Interviewer: This site on an ABM domain-containing protein mixes greasy side chains with charges, glutamines and loop backbone. How does an antibody Fv cover the greasy parts while satisfying the polar ones?

The target is: MTFANVGTLGVKPGHRDEVVAILTRRSTDLDGAGCLSYEVGVSDEHPDTVFVSELWVSAEAHQSSLQLASVQSAIKEAMPLLSGEMGGNRFEVVGSPLRN

The starting design is: VH: QVQLQQSGPRLVRPSQTLSLTCAISGDSISEPLKAWSWIRQSPSRGLEWLGRTHPQLSGKNDYAVSVKSRITVNPDTSRNQFTLQLNSVTPEDTALYYCARLQLFGRVYDIWGQGTLVTVSS VL: QSALTQPASVSGSPGQSITISCTGTSSYVLKFNPVSWYQQHPDKAPKVLLYEVSKRPSGVSSRFSGSKSGNTASLTISGLQAEDQADYHCSSGKNMNKLVFGGGTKLTVL

Predicted starting complex, target first:
């Protein structure tokens, strides 16, 4: 069942661009791990927040991807720049009007 | 060969502060993919997570709601250890206390200290 | 108090297989999150037995297996041995700040 992870990451003031750069680093590993989409966003209304929208073939695929060296390296690099505020939801995708 | 070694008093009087230390060997408390927790165990409540520390992250969910007003977990990076302070203890805080390492992405406590039975009584 | 429910006790004879369940009282605790299992012998600290539902750390016997279906996780011990007599705890949670433990299951080997 297609799994969605939609959330927010708080960043320390002045560090949003660095976190975005880390999270948007090109990677072929995620496609091979069952990632269907991975979007990183920002909003002027939330200058200390990075938005993330992910779709995965399954919740298991998402969990397994956290063992990838490239994923762990990116998170280790980003973590000192994060504020610790996190939000969002995980849900099961039950359909789409666009079919993929 | 990562090991967690606990120390601290085993008898604490009511209204006092329970203080325990967990020393880390074979790993670093500053490792960003791990967190360091205190967990206690009693016959009535089983295993109960109390709180955690991570040297780079902190947030409103660092402590269990049941003890949030009385608990502090502090890292000491220079000594590679972390501490538990639980204020205003009562006999209900009598328990076997463990420190444990959380692997962040596995969400698993893969290394545990030896445990410290703390009795709170007059 | 626990968001994870386990049977208080189970028993079996040497050589049999047994299963210990762990059910979330809220659908968000187990359905979308990894599950870990810990074995605890008397007077010993818990030791990780399984993580990410079914993965075994190095040194853990293949007699221990895990599965998850919906909001229920299961630990299965095949070829039951006397040394398996212990307490077993499940754990899960949405993130590292919301990890919870089940109430524990005492396994008796008869």
């Amino acid at each position: 069942m297609t799994f969605a992870n939609v959330g927010t990451l708080g960043v320390k003031p002045g560090h949003r661009d660095e976190v975005v750069a880390i999270l948007t680093r090109r990677s072929t590993d995620l496609d091979g791990a069952g990632c269907l989409s991975y979007e990183v966003g920002v909003s002027d209304e939330h200058p200390d927040t990075v938005f993330v929208s992910e779709l995965w073939v399954s919740a298991e695929a998402h969990q397994s991807s956290l063992q990838l060296a490239s994923v762990q390296s990116a998170i280790k690099e980003a973590m000192p720049l994060l504020s610790g505020e996190m939000g969002g939801n995980r849900f099961e995708v039950v359909g789409s009007p666009l079919r993929n | 060969q990562v090991q967690l070694q606990q120390s601290g008093p085993r008898l604490v009087r009511p209204s006092q502060t329970l203080s325990l230390t967990c020393a880390i060997s074979g790993d670093s408390i500053s490792e960003p993919l791990k967190a360091w927790s205190w967990i206690r165990q009693s016959p009535s409540r089983g295993l109960e997570w109390l709180g955690r520390t991570h040297p780079q992250l902190s947030g409103k969910n660092d402590y269990a709601v049941s003890v949030k007003s009385r608990i502090t977990v502090n890292p000491d990076t220079s000594r590679n250890q972390f501490t538990l302070q639980l204020n205003s203890v009562t006999p209900e805080d009598t328990a076997l206390y463990y420190c444990a390492r959380l692997q962040l992405f596995g969400r698993v406590y893969d290394i545990w200290g030896q445990g410290t039975l703390v009795t709170v009584s007059s | 108090q626990s968001a994870l429910t386990q049977p208080a006790s189970v028993s079996g004879s040497p050589g049999q297989s047994i299963t210990i369940s762990c059910t979330g009282t809220s659908s968000y605790v187990l359905k979308f999150n990894p599950v870990s299992w810990y074995q605890q012998h008397p007077d010993k600290a818990p030791k990780v037995l399984l993580y990410e539902v079914s993965k075994r750390p190095s040194g853990v016997s293949s007699r221990f297996s895990g599965s998850k279906s919906g909001n229920t996780a299961s630990l299965t011990i095949s070829g039951l041995q006397a040394e398996d007599q212990a307490d077993y705890h499940c754990s899960s949670g949405k993130n590292m700040n919301k990890l919870v433990f089940g109430g524990g299951t005492k396994l008796t080997v008869l």

Designer: Every structure and outcome here is computed, with no laboratory measurement behind it. Numbering runs sequentially along each chain, and binder residues are marked heavy or light.

Interviewer: Is light F32W a gain, a loss or neutral for binding?

Designer: A predicted loss. Light F32, in CDR-L1, rests against target F3, F91 and E92. Tryptophan may be too bulky there, though the design has no reliable pose to confirm that.

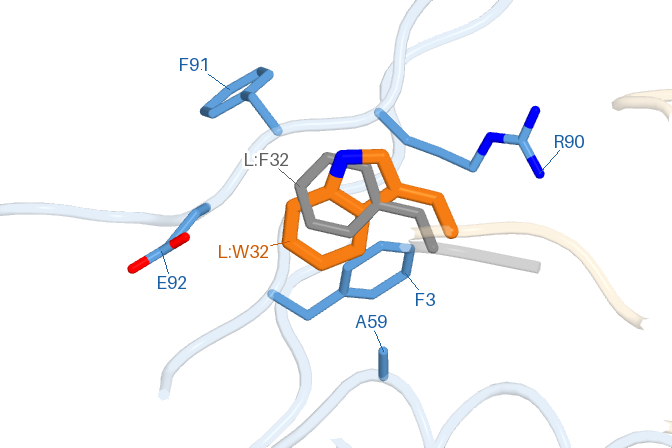
Light F32W is shown with the old side chain gray, the new one orange and target residues, including F3, F91 and E92, blue. Only one of the repeated predictions is pictured each time, with dashes for its possible hydrogen bonds; the description keeps to bonds found in a majority of the models.

Interviewer: Heavy H54R + light F32M + light K55H: better, worse or a tie?

Designer: Predicted worse than the start. Heavy H54 lies against target M79, light F32 meets the aromatic patch, and light K55 grazes target Q67. Their replacements cannot be placed with confidence or blamed individually.

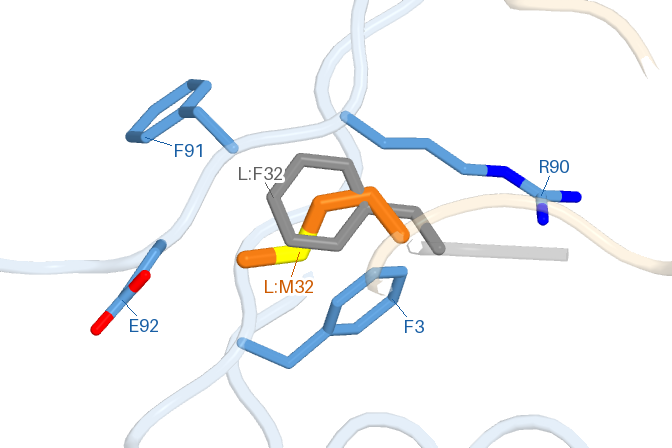
Light F32M is shown with target F3, R90, F91 and E92.

Interviewer: Suppose I claim heavy L57F + light P34Y beats the start. Do you agree?

Designer: I disagree; predicted binding is worse. The original residues touch target M79 and L82, and target Q63, respectively. Aromatic rings might crowd those spots, but the new pose is uncertain.

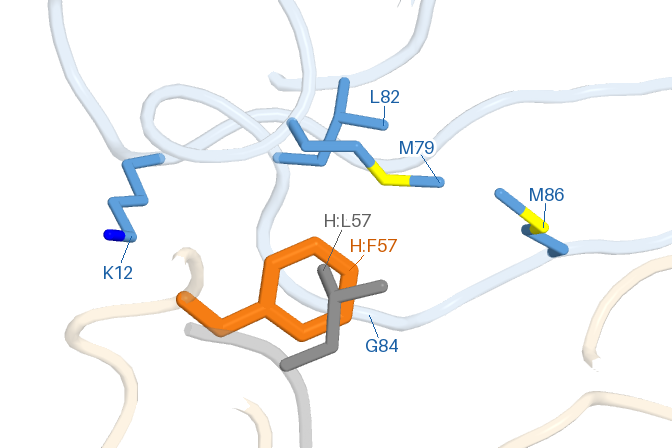
Heavy L57F is shown with target M79, L82 and G84.

Interviewer: After heavy G59T, is binding more or less avid?

Designer: More avid, by prediction, so we keep it. This CDR-H2 glycine has no lasting contact, whereas threonine reaches target G84, plausibly extending the interface. Light F32 gains a backbone hydrogen bond to target R90, while light E52 loses its bond to target Q67.

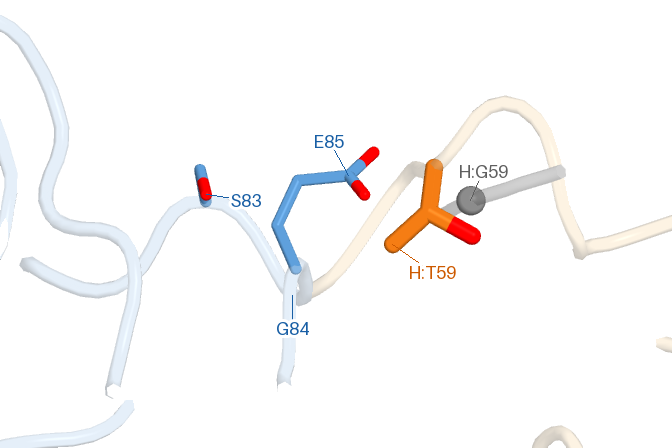
Heavy G59T is shown with target S83, G84 and E85.

Interviewer: Add heavy L33T + heavy Q56E + light N33Q. Gain, loss or neutral?

Designer: A large predicted loss, with no dependable pose. Three contacts are at stake together: heavy L33 against target Q72 and K76, heavy Q56 against target P80, and light N33's hydrogen bond to target R90.

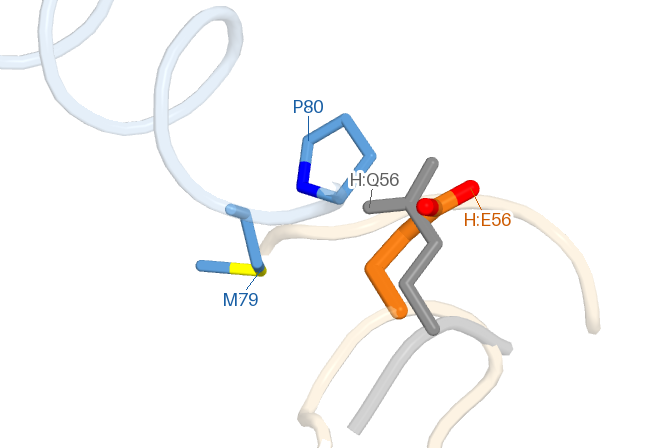
Heavy Q56E is overlaid on the earlier pose, with target M79 and P80.

Interviewer: Would you tag heavy H54R + heavy T59S better, worse or tied?

Designer: Far worse, as computed. Arginine brings length and charge beside target M79, and serine removes a methyl from the residue touching target G84. Either could hurt, but the geometry is unresolved.

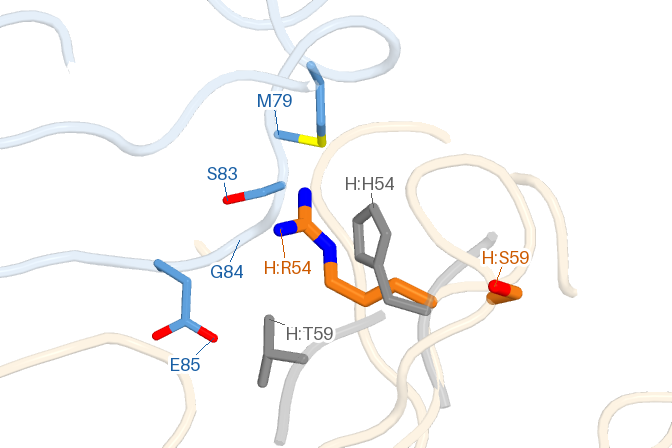
Heavy H54R + heavy T59S is overlaid on the earlier pose, with target M79 and G84.

Interviewer: Heavy L104Y improves on the best design so far: agree or disagree?

Designer: Disagree; it is expected to bind worse. In CDR-H3, leucine only brushes target M79, while tyrosine presses on both I75 and M79. However, heavy L33 leaves target Q72, and heavy F105 loses its backbone hydrogen bond to target Q63. The ring may displace its neighbours.

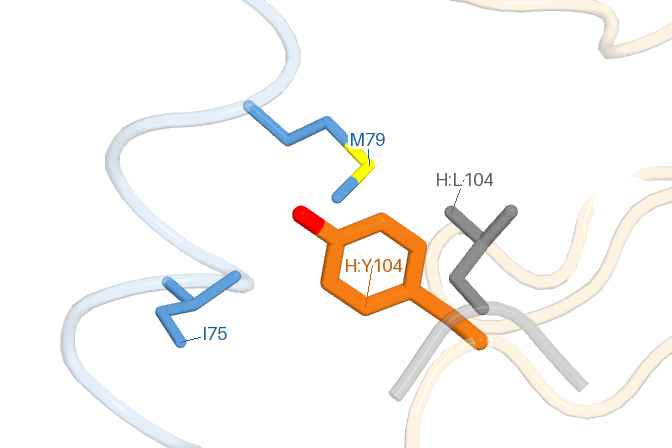
Heavy L104Y is shown with target I75 and M79.

Interviewer: Does heavy L57F + heavy N61L bind more or less avidly?

Designer: Far less avidly, the prediction says. Heavy L57 sits against target M79, L82 and G84, and heavy N61 skims target E85. Crowding, or grease beside a carboxylate, might be responsible, but no trustworthy pose emerges.

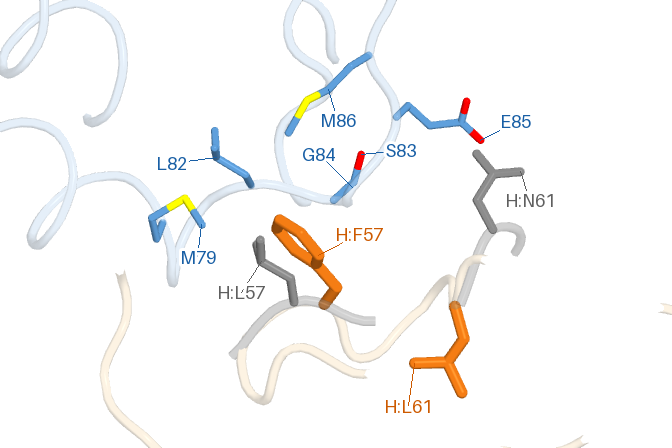
Heavy L57F + heavy N61L is shown with target M79, L82, G84 and E85.

Interviewer: How do you label light E52R + light N97L: gain, loss or neutral?

Designer: A computed gain, and both carry forward. Light 52 shifts from target Q63 to Q67, as does heavy F105's backbone bond, while heavy L33 loses target Q72. In CDR-L3, leucine turns a glancing contact with target M86 into real packing. That hydrophobic match may help, though neither mutation appears alone.

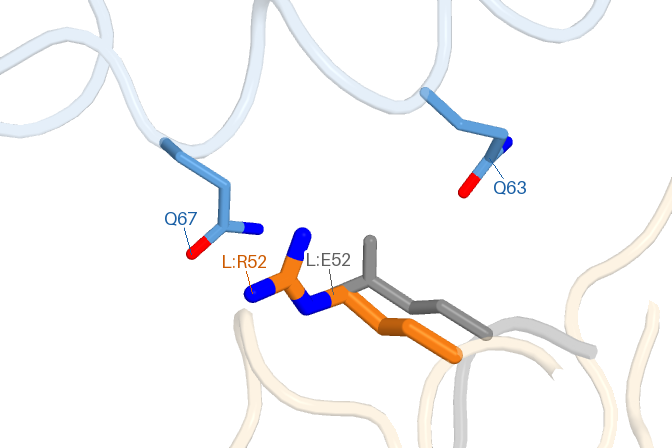
Light E52R is shown with target Q63 and Q67.

Interviewer: Heavy Q56G + light R52F: better, worse or a tie?

Designer: Far worse in the prediction, with no credible pose. Glycine removes the side chain lying on target P80, and phenylalanine puts a nonpolar ring where arginine meets target Q67. Either may be costly.

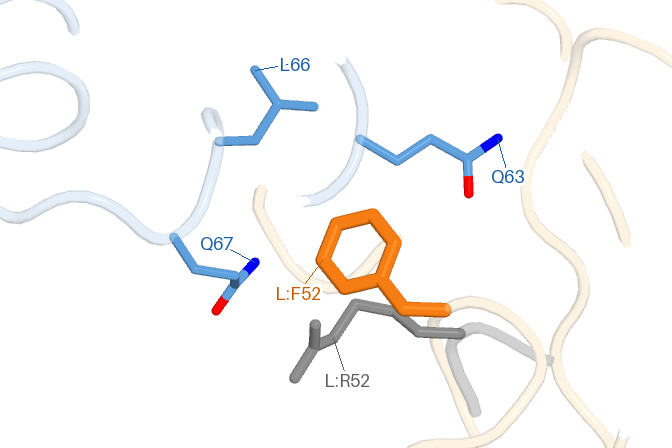
Light R52F is shown with target Q63, L66 and Q67.

Interviewer: Say I claim heavy S58G beats the best design so far. Agreed?

Designer: Agreed, modelled binding improves, and it stays. Serine grazes target S83; glycine lightly touches target K12, L82 and S83. Heavy P32 picks up target M79, while heavy T59 leaves target G84. These contacts explain little, but glycine may let CDR-H2 bend more comfortably.

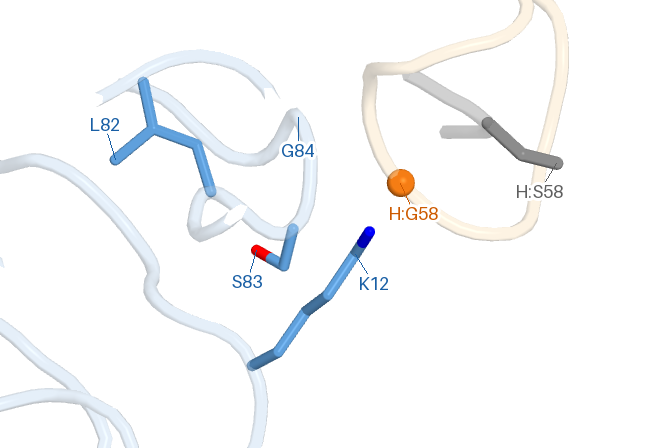
Heavy S58G is shown with target K12, L82 and S83.

Interviewer: With heavy F105L + heavy G106L, is binding more or less avid?

Designer: More avid, as modelled, so both are kept. Heavy L105 retains the ring's contacts with target L66, Q72 and I75, and its backbone bond returns to target Q63. Heavy L106 newly brushes target Q67. Heavy L33 gains target Q72 and I75, and heavy K60 bonds backbone to backbone with target S83. That apparently outweighs lost packing elsewhere on target M79 and Q67.

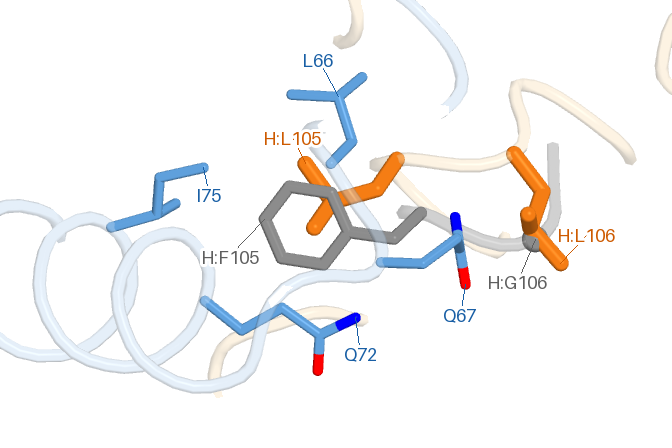
Heavy F105L + heavy G106L is shown with target L66, Q67, Q72 and I75.

Interviewer: Is heavy L33F + light F32L + light N33K a gain, a loss or neutral?

Designer: A large computed loss, although heavy F33 adds contact with target M79. Light 32 and 33 both lose their hydrogen bonds to target R90, which may repel the new lysine. Heavy K60 also lets go of target S83 and G84.

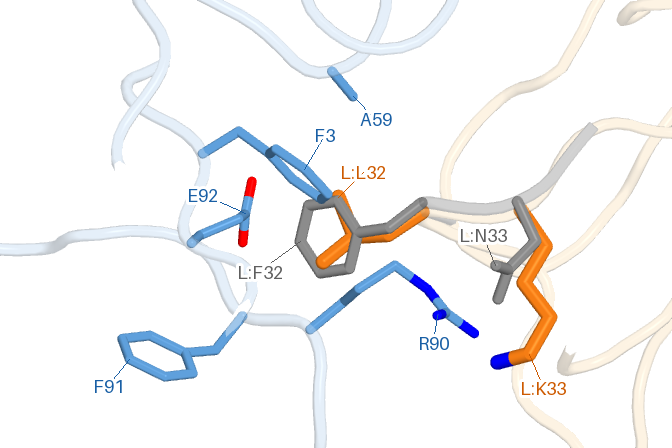
Light F32L + light N33K is shown with target F3, R90, F91 and E92.

Interviewer: And light K31G + light F32L + light R52N: better, worse or tied?

Designer: Predicted better, and all three are retained. Light L32 preserves the packing on target F3, R90, F91 and E92 and the backbone bond to R90, so leucine alone probably doesn't explain the previous loss. Light 31 gives up a salt bridge to target E92. Light 52, by now back on target Q63, stays there but loses a salt bridge to target E60 and a hydrogen bond to target S64. The contacts don't explain the improvement.

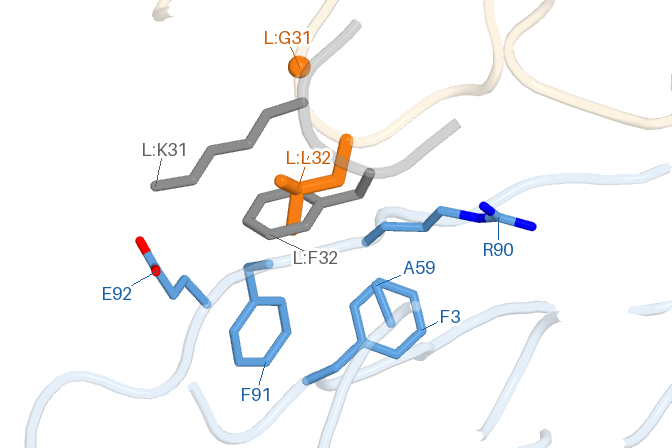
Light K31G + light F32L is shown with target F3, R90, F91 and E92.

Interviewer: Heavy L57D makes a better binder: agree or disagree?

Designer: Disagree; predicted binding is far worse. Leucine nestles against target L82 and G84, whereas aspartate holds no stable contact, perhaps because burying its charge is costly. Hydrogen bonds from the heavy Q56, G58 and T59 backbones to target K12, L82 and S83 vanish too.

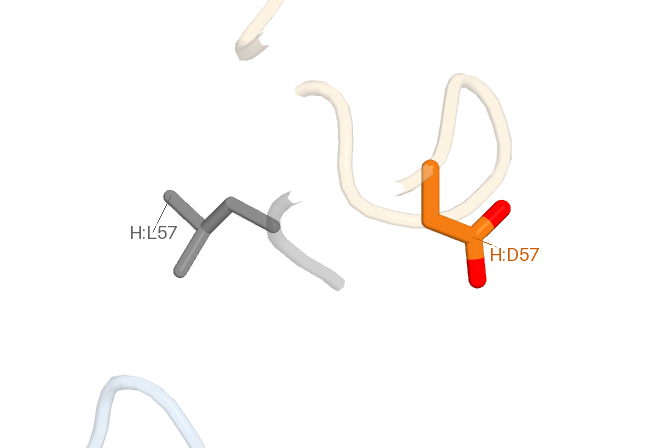
Heavy L57D is shown with the old binder overlaid on the new pose and no target residue near enough to draw.

Interviewer: Which design ranks highest overall?

Designer: The one carrying heavy S58G + G59T + F105L + G106L and light K31G + F32L + E52N + N97L. Its interface is confidently modelled, and it is predicted to bind far better than the start.

Its sequence is: VH: QVQLQQSGPRLVRPSQTLSLTCAISGDSISEPLKAWSWIRQSPSRGLEWLGRTHPQLGTKNDYAVSVKSRITVNPDTSRNQFTLQLNSVTPEDTALYYCARLQLLLRVYDIWGQGTLVTVSS VL: QSALTQPASVSGSPGQSITISCTGTSSYVLGLNPVSWYQQHPDKAPKVLLYNVSKRPSGVSSRFSGSKSGNTASLTISGLQAEDQADYHCSSGKNMLKLVFGGGTKLTVL

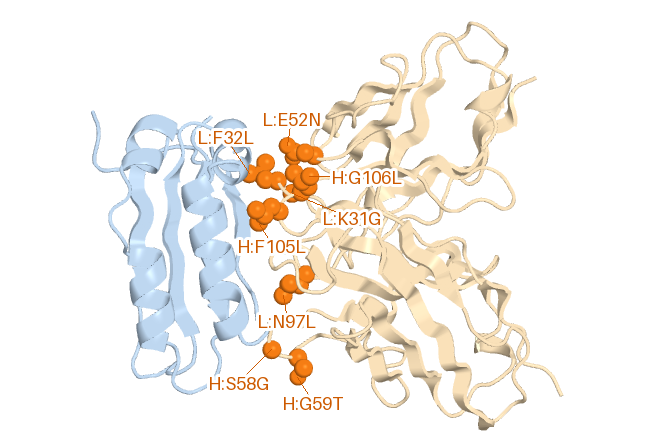
The final complex is shown with the target pale blue, the binder pale orange and side chains differing from the start as orange spheres.

Interviewer: What does this target want from a binder?

Designer: The predictions favor medium-sized hydrophobic side chains: leucines at heavy 33 and 105 around target I75, at heavy 57 on target L82, at light 97 on target M86, and at light 32 on target F3 and F91. They also favor backbone hydrogen bonds to target Q63 and R90, and a CDR-H2 with heavy G58 and T59 that pairs with the backbone of target L82 and S83.

They argue against aspartate at heavy 57, tryptophan at light 32 and tyrosine at heavy 104. Arginine at heavy 54, phenylalanine at heavy 57 and lysine at light 33 also look unfavorable, though only on evidence from combined mutations.